User: The target is the tRNA threonylcarbamoyladenosine biosynthesis protein TsaE from Betaproteobacteria.
Target sequence: MTSRFALADEAATARLGAALGQAIEALTEAIRRGGLVIGLSGELGSGKTALVRAVLRRLGVTGTVKSPSFSLLELYTVSRLNFYHLDFYRFSKPSDFSTSGFRDLFTPGSVCAIEWPEQAHEPGFSVDLQIGMQIADSGRIAKFDALTQIGRECLQETNGAWQTSQDAAC
Starting minibinder: MTDDEEAKEIFDQLKEEVKKSDGSPEALKSYISKAVRAAKLIRDVIDQAHIRMDKNSLEFEYKKPEEIKKEQ

Modelled complex:
């Protein structure tokens, strides 16, 4: 299941993040049973962190949400979930992920939002929902690929919430 | 001891351990495991918390429900 979102400006990125946050909230009990792993790919400045910030804001997080580029993890407890915001950009070799213990984050009750997931270089590593952010001439394009059942449920809820926000914005 | 008090002690201990860390895979794995355990203790009793960990530091903050509502 794949969806594409044209994002004309930063407000559109924030609305998409809010739609994804609403989807996560709607799936809280399913996530508490099985967890949710989201990968975010795209070049620097493509809007990955801004999207995650909007998700966290929708879930009720206050305060600063910074890029995790210089940290090992950013952990938020919110909406009866643990939300881990991670950045694998600095992983330089295949063993960096496999020996790090980051798989311990993929547990019931956890949402993992991973920037640069391809840097895991791990054959068995996979995500539930893959998000590709692409810079375009007048904005961004976000591509969501659902890879698992919970990823498909999450994307279905996101599509519904996004459509509602588009109707109001137009 | 309440779950939020126990989790705070874990994060305080991690804060000191991370300062002294050499960044080895074993140390990192231990820190992540402890952080996950503390996070599980608080997610049903603390409405909002934020923990930032890097190779050499850990900072954390969590708010009681009343404080969060006041700021929203």
């Amino acid at each position: 299941m794949t969806s594409r979102f044209a994002l004309a400006d930063e407000a559109a990125t924030a609305r998409l993040g809010a739609a994804l946050g609403q989807a996560i909230e709607a799936l809280t009990e399913a996530i508490r049973r099985g967890g949710l792993v989201i990968g975010l790919s795209g070049e620097l400045g493509s809007g990955k962190t801004a999207l995650v910030r909007a998700v966290l804001r929708r879930l009720g997080v206050t305060g600063t949400v910074k890029s995790p580029s210089f940290s090992l993890l950013e952990l938020y407890t919110v909406s009866r979930l643990n939300f881990y915001h991670l950045d694998f950009y600095r992983f330089s070799k295949p063993s960096d992920f496999s020996t790090s213990g980051f798989r311990d984050l993929f547990t019931p009750g956890s949402v993992c939002a991973i920037e640069w997931p391809e840097q895991a270089h791990e054959p068995g590593f996979s995500v539930d929902l893959q998000i590709g952010m692409q810079i375009a001439d007048s904005g961004r394009i976000a591509k969501f690929d659902a890879l698992t059942q919970i990823g498909r449920e999450c994307l279905q809820e996101t599509n519904g919430a996004w459509q509602t926000s588009q109707d109001a914005a137009c | 001891m309440t779950d939020d008090e126990e989790a705070k002690e874990i994060f305080d201990q991690l804060k000191e351990e991370v300062k002294k860390s050499d960044g080895s895979p074993e140390a990192l794995k231990s820190y992540i495991s402890k952080a996950v355990r503390a996070a599980k203790l608080i997610r049903d009793v603390i409405d909002q918390a934020h923990i930032r960990m890097d190779k050499n530091s850990l900072e954390f903050e969590y708010k009681k429900p009343e404080e969060i509502k006041k700021e929203q």
All structures and binding outcomes discussed here are computed, and none has been measured. The first candidate carries three substitutions in the binder's strand 1: A to V at position 49, H to R at position 50 and M to L at position 53. In the parent, A49 pairs backbone to backbone with the target's T77, H50 hydrogen-bonds to E74 and lies against Y76, and M53 pairs with L72 and L73 while covering both. I'd welcome your opinion on whether this set pushes the predicted affinity up or down.

Reply: Down, and by a large margin in the prediction, so the parent stays. The strand pairing survives. V49 now also touches T77's side chain, R50 forms a salt bridge with the target's E74, and L53 keeps L72 but loses its packing on L73. A salt bridge gained doesn't rescue the design, and the three changes together don't show which one does the harm.

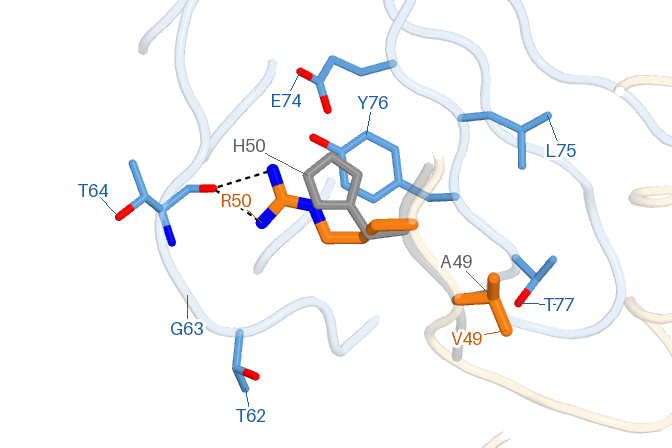
H50R and A49V beside target residues T62 to T64 and E74 to T77, with the old side chains in gray, the new ones in orange and the target in blue. Each close-up shows one of several predicted models, with close polar atoms joined by dashes; the text follows the consensus of the predictions, so the two can differ.

User: Take one of those alone: A to V at position 49, where the small A sits in strand 1, paired with the target's T77. Choose one label for its predicted effect: beneficial, detrimental or neutral.

Reply: Detrimental, again with a large predicted loss, and the parent is unchanged. V49 keeps its backbone pairing with T77, and R43 even gains a hydrogen bond to the backbone of the target's G109. The contacts therefore don't show the cost. One inference is that the strand has little room for a bulkier side chain here.

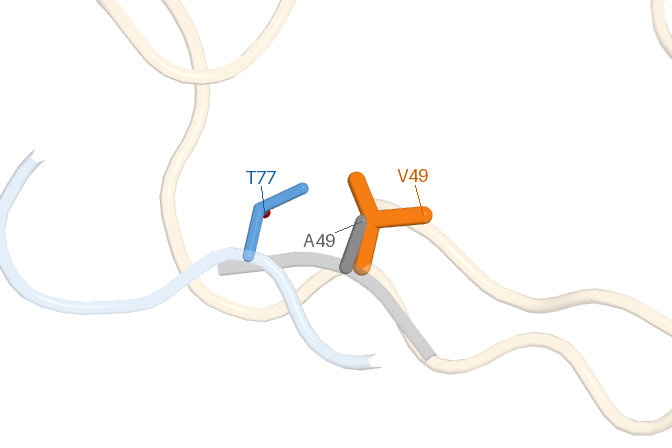
A49V next to the target's T77.

User: The next candidate combines L to K at position 28, A to H at position 39 and H to M at position 50. On helix 2, L28 covers the target's L72 and S100, while A39 rests on L75 and its backbone hydrogen-bonds to N82. H50, on strand 1, bonds to E74 and touches Y76. What's the predicted verdict on binding?

Reply: Unfavorable: much weaker binding is predicted, and the parent holds. The model no longer settles on a reliable placement for the binder, so there are no new contacts to read. A plausible contributor is K28, which puts a charge where a greasy side chain had covered L72, but the three effects can't be separated.

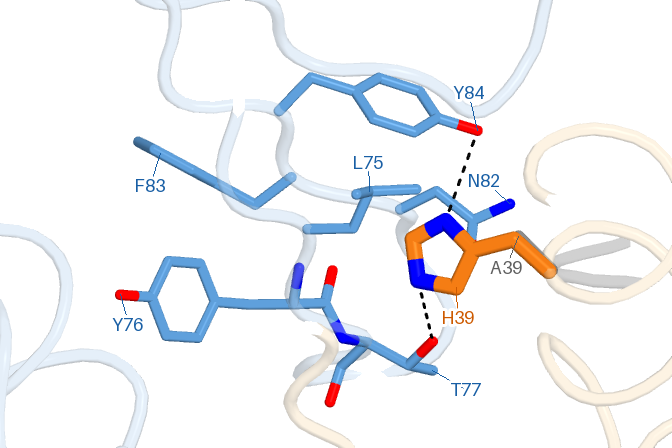
A39H near target residues L75, Y76, T77, N82, F83 and Y84.

User: Now I to T at position 42, D to I at position 54 and Q to L at position 72. I42, on helix 2, packs against the target's T77. D54, in the loop after strand 1, lies on S71, and Q72, at the chain's end, only grazes T62. Say whether this trio raises predicted binding.

Reply: It doesn't; it lowers it sharply, by the prediction, so the parent remains. Here too the binder has no dependable modelled position. T42 is smaller and more polar than I42, which may weaken the helix's hold near T77, though either of the other changes could matter as much.

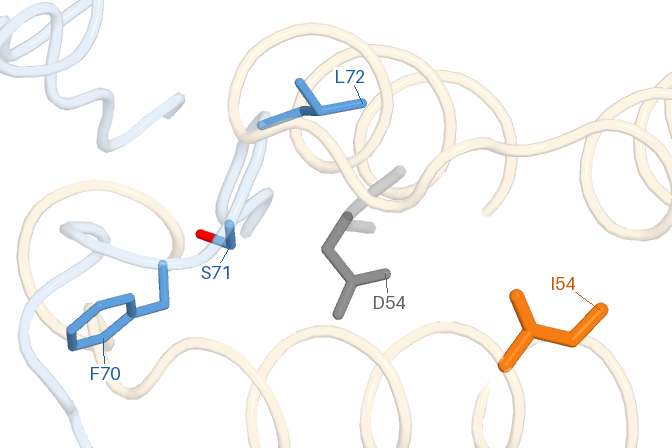
D54I, laid onto the earlier design's pose, with the target's F70, S71 and L72.

User: A single substitution next: K to E at position 63, on strand 2. K63 has no lasting contact with the target in the parent. Does the change favour predicted binding or disfavour it?

Reply: Disfavours it, strongly, according to the prediction, and the parent stays in place. The complex can't be modelled with confidence once E63 is present. The change reverses a charge, but with no steady contact at K63 to begin with, the interface doesn't explain so large a drop.

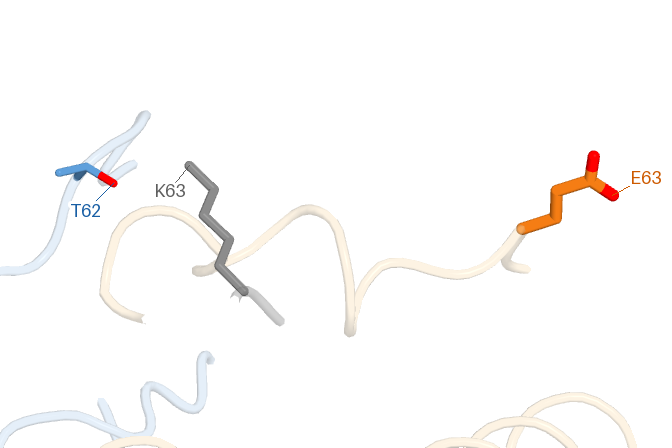
K63E, laid onto the earlier design's pose, with the target's T62.

User: D44 sits in the loop between helix 2 and strand 1 and forms a salt bridge with the target's R32. I'd like your view on D to R at position 44: does it send predicted affinity up or down?

Reply: Down, a long way in the prediction; the parent is kept. No trustworthy arrangement of the complex emerges. The likely reason is charge: R44 would replace an attraction to R32 with a repulsion.

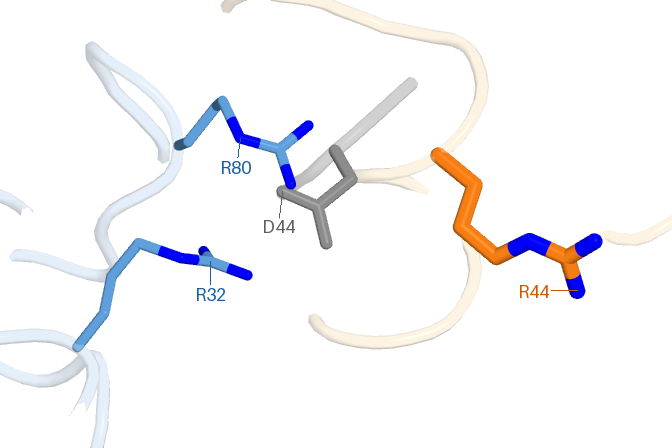
D44R near the target's R32 and R80.

User: Another set of three: I to V at position 51, D to T at position 54 and E to L at position 71. I51, on strand 1, pairs with the target's L75 and packs on it. D54 rests on S71, and E71, on helix 3, has no steady target contact. Beneficial, detrimental or neutral, as predicted?

Reply: Beneficial: predicted binding is plainly better, so this candidate becomes the parent, carrying V51, T54 and L71. V51 keeps both the pairing and the packing on L75. T54 sits only lightly near the target's F70, S71 and L72, and R52 gains a hydrogen bond to S71. Removing the negative charge at position 54 may help, but the gain belongs to the set as a whole.

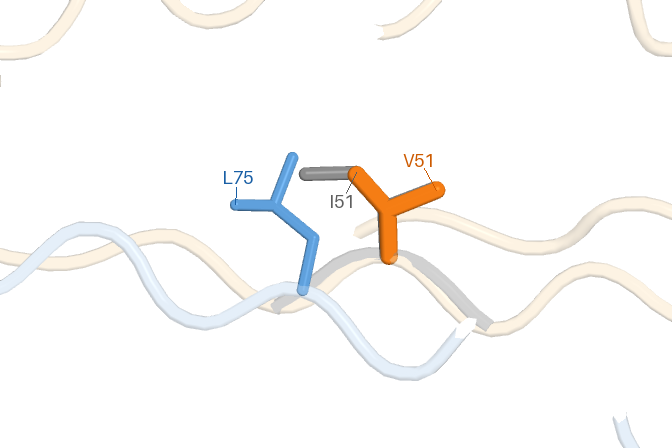
I51V against the target's L75.

User: From the new parent, consider A to K at position 49. A49 still pairs backbone to backbone with the target's T77. What's the predicted binding verdict?

Reply: Unfavorable: far weaker binding is predicted, and the parent doesn't change. The modelled complex loses its definition. K49 is long and charged where A49 was small, and size is the simplest shared explanation with the earlier V at this position.

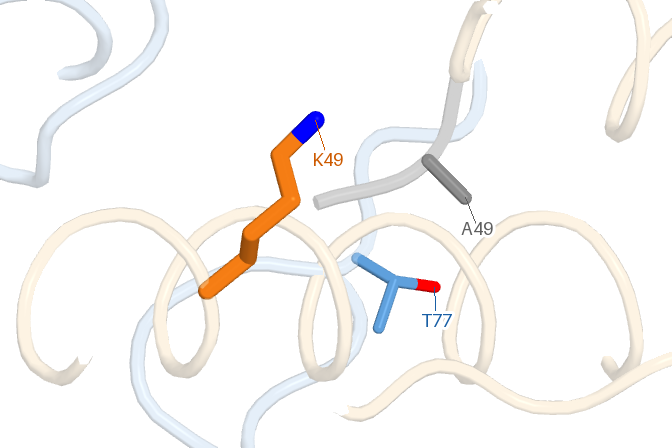
A49K, laid onto the earlier design's pose, with the target's T77.

User: R43, on helix 2, lies against the target's N82 and G109 and hydrogen-bonds to the backbone of P108, yet it also sits close to R32, a like charge. Does R to Y at position 43 raise predicted binding?

Reply: It doesn't; predicted binding is about flat, so the parent is retained. Y43 spreads over the target's R32, R80, L81, N82 and G109, and K40 picks up a hydrogen bond to T107. The likely trade is that broad aromatic contact and relief from the like charge offset the lost bond to P108.

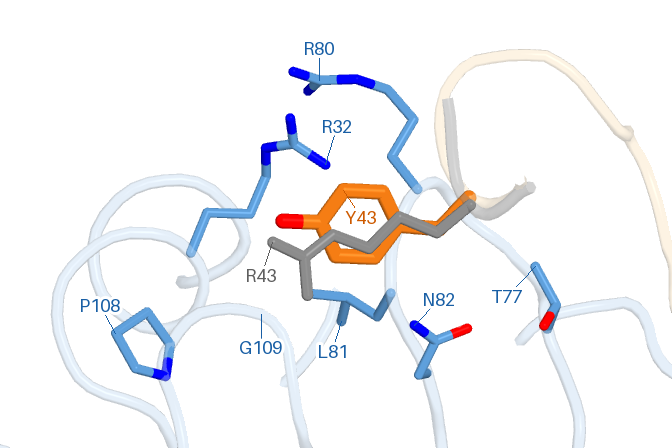
R43Y among target residues R32, T77, R80, L81, N82, P108 and G109.

User: A35 is on helix 2 and makes only slight contact with the target's L73. Does A to I at position 35 favour predicted binding or disfavour it?

Reply: Favours it, with a plain predicted improvement, and I35 joins the parent. I35 now packs firmly on L73. Some neighbours shift: T54 packs on S71, while L28 trades L72 for S100 and A39 lets go of L75. The probable reason is simple: a larger greasy side chain covers a greasy target residue.

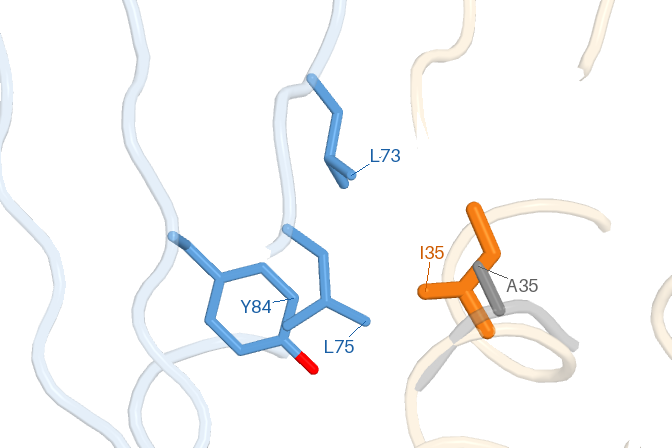
A35I near the target's L73, L75 and Y84.

User: In this updated parent, A49 still pairs with the target's T77. I'd welcome your opinion on A to V at position 49 here: predicted affinity up or down?

Reply: Down, a plain predicted loss though not an extreme one, and the parent stands. The pairing with T77 persists, L28 regains L72 and A39 touches N82, but R43 loses its packing on L81 and G109. Extra bulk at position 49 may be disturbing its surroundings, an inference that also fits the earlier results there.

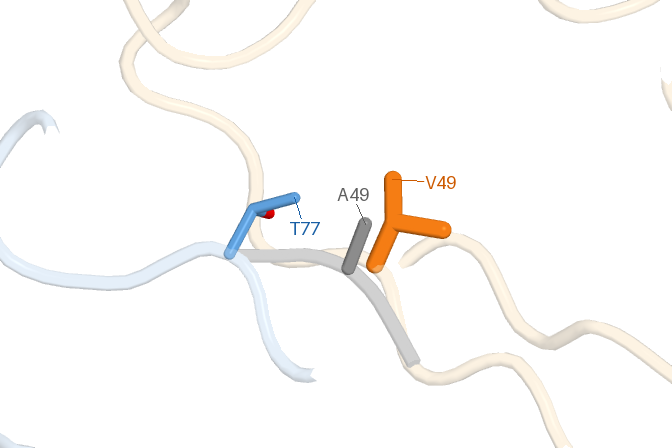
A49V beside the target's T77 in the updated design.

User: Next come D to N at position 44, R to N at position 52 and T to K at position 54. D44 holds its salt bridge with the target's R32, R52 has one with E74 and also packs on S71, and T54 rests on S71. Which label fits the prediction: beneficial, detrimental or neutral?

Reply: Detrimental, with a large predicted drop; the parent is kept. N44 and N52 still hydrogen-bond to R32 and E74, N52 also bonds to S71, and K54 stays on S71. What disappears is both salt bridges, since N carries no charge. That is a likely cause, though K54's share remains unknown.

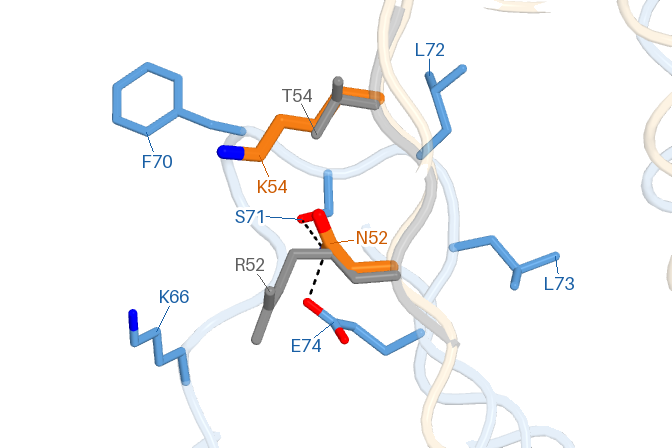
R52N and T54K near the target's K66, F70, S71, L72, L73 and E74.

User: Three helix 2 positions change together: L to N at 28, A to Q at 39 and K to L at 40. L28 packs on the target's S100, A39's backbone hydrogen-bonds to N82, and K40 brushes N82 and T107. What's the predicted verdict on binding?

Reply: Unfavorable: binding is predicted to be much weaker, and the parent carries on. N28 touches L72, Q39 packs on L75 and N82 and bonds to N82, and L40 has no steady contact. Meanwhile V36 comes away from L105 and R43 from G109. The helix seems to sit less well, but the set doesn't say which change is responsible.

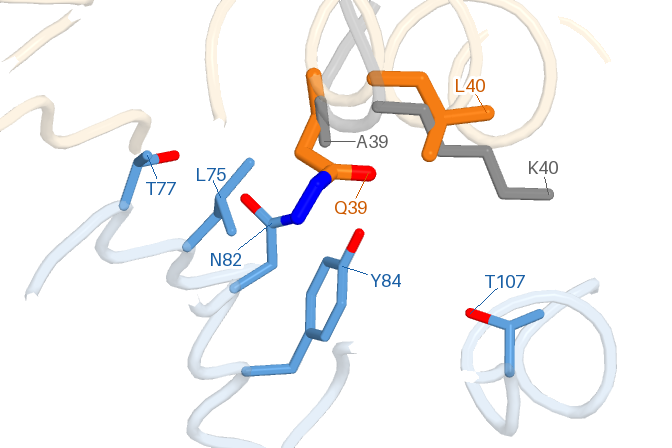
A39Q and K40L near the target's L75, T77, N82, Y84 and T107.

User: Then A to Q at position 39 by itself, replacing the small A whose backbone bonds to the target's N82. Say whether it raises predicted binding.

Reply: It doesn't; it lowers it by a wide predicted margin, so A39 stays in the parent. Q39 both bonds to and packs on N82, yet M53 loses its packing on L72. The larger, polar side chain probably costs more than its new contacts return. This one change is enough for a large predicted loss, although L28N and K40L remain unjudged.

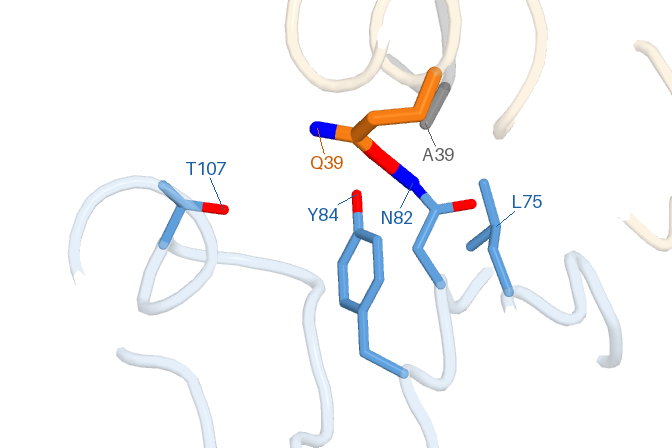
A39Q near the target's L75, N82, Y84 and T107.

User: V36, also on helix 2, packs on the target's L105. Does V to A at position 36 favour predicted binding or disfavour it?

Reply: Neither, it seems: the prediction is about level, and the parent is unchanged. A36 makes only light contact with the target's Y84, D104 and L105. The smaller side chain gives up greasy contact, but that contact appears to contribute little on its own.

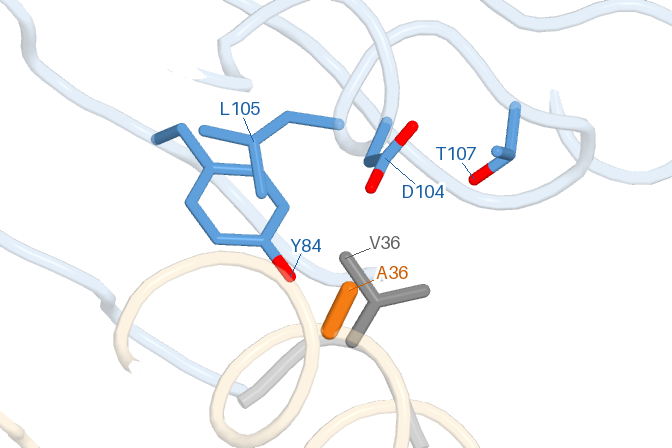
V36A near the target's Y84, D104, L105 and T107.

User: S33 is on helix 2 with no steady target contact. I'd like your opinion on S to R at position 33: predicted affinity up or down?

Reply: Neither direction, it seems; the prediction barely moves, and the parent keeps S33. R33 does form a salt bridge with the target's D104. Opposite charges suit each other, but this pair seems to add little overall, perhaps because it lies at an exposed edge.

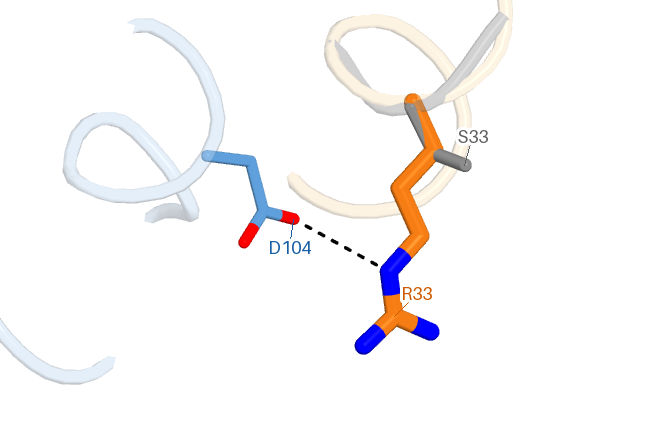
S33R with the target's D104.

User: Which design stands as the overall best, and what does this target want from a binder?

Reply: The best is the parent with I35, V51, T54 and L71, predicted to bind far better than the starting design.
Final sequence: MTDDEEAKEIFDQLKEEVKKSDGSPEALKSYISKIVRAAKLIRDVIDQAHVRMTKNSLEFEYKKPEEIKKLQ

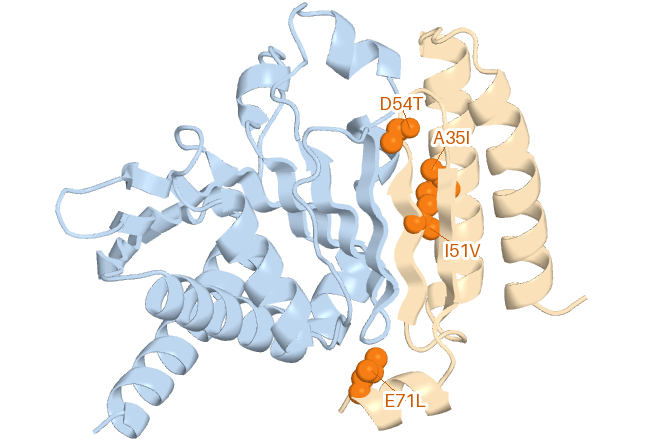
The whole final complex, target in pale blue and binder in pale orange, with the side chains that differ from the start shown as orange spheres.

Reply: The predictions favor a binder that joins the target in two ways. Strand 1 pairs along the target's L72 to T77, and helix 2 lies across L73, N82, G101, F102 and L105.

On the helix, position 35 wants a large greasy side chain against L73, the clearest single gain. Position 39 wants to stay small, since Q alone is costly. I32 covers G101, F102 and L105 but was never varied. Position 36 tolerates V or A, position 43 accepts R or Y, and position 33 gains nothing clear from a positive charge. Greasy residues at 28 and 42 look sensible, but their replacements were only tested in company.

On the strand, position 49 should stay small: V and K both hurt. V at 51 keeps its hold on L75 and belongs to a successful set. H50 and M53 are best left alone for now, as their replacements appeared only in losing sets.

For charge, keep a negative residue at 44 facing R32; reversing it is predicted to be very costly. R52 opposite E74 looks valuable too, though its loss was never isolated. T at 54 is supported only as part of a set. Finally, avoid E at 63, even though the contacts don't explain why.

The broader lesson is that a new contact is not automatically a gain: V49, Q39 and R33 all add one without improving the predicted binding.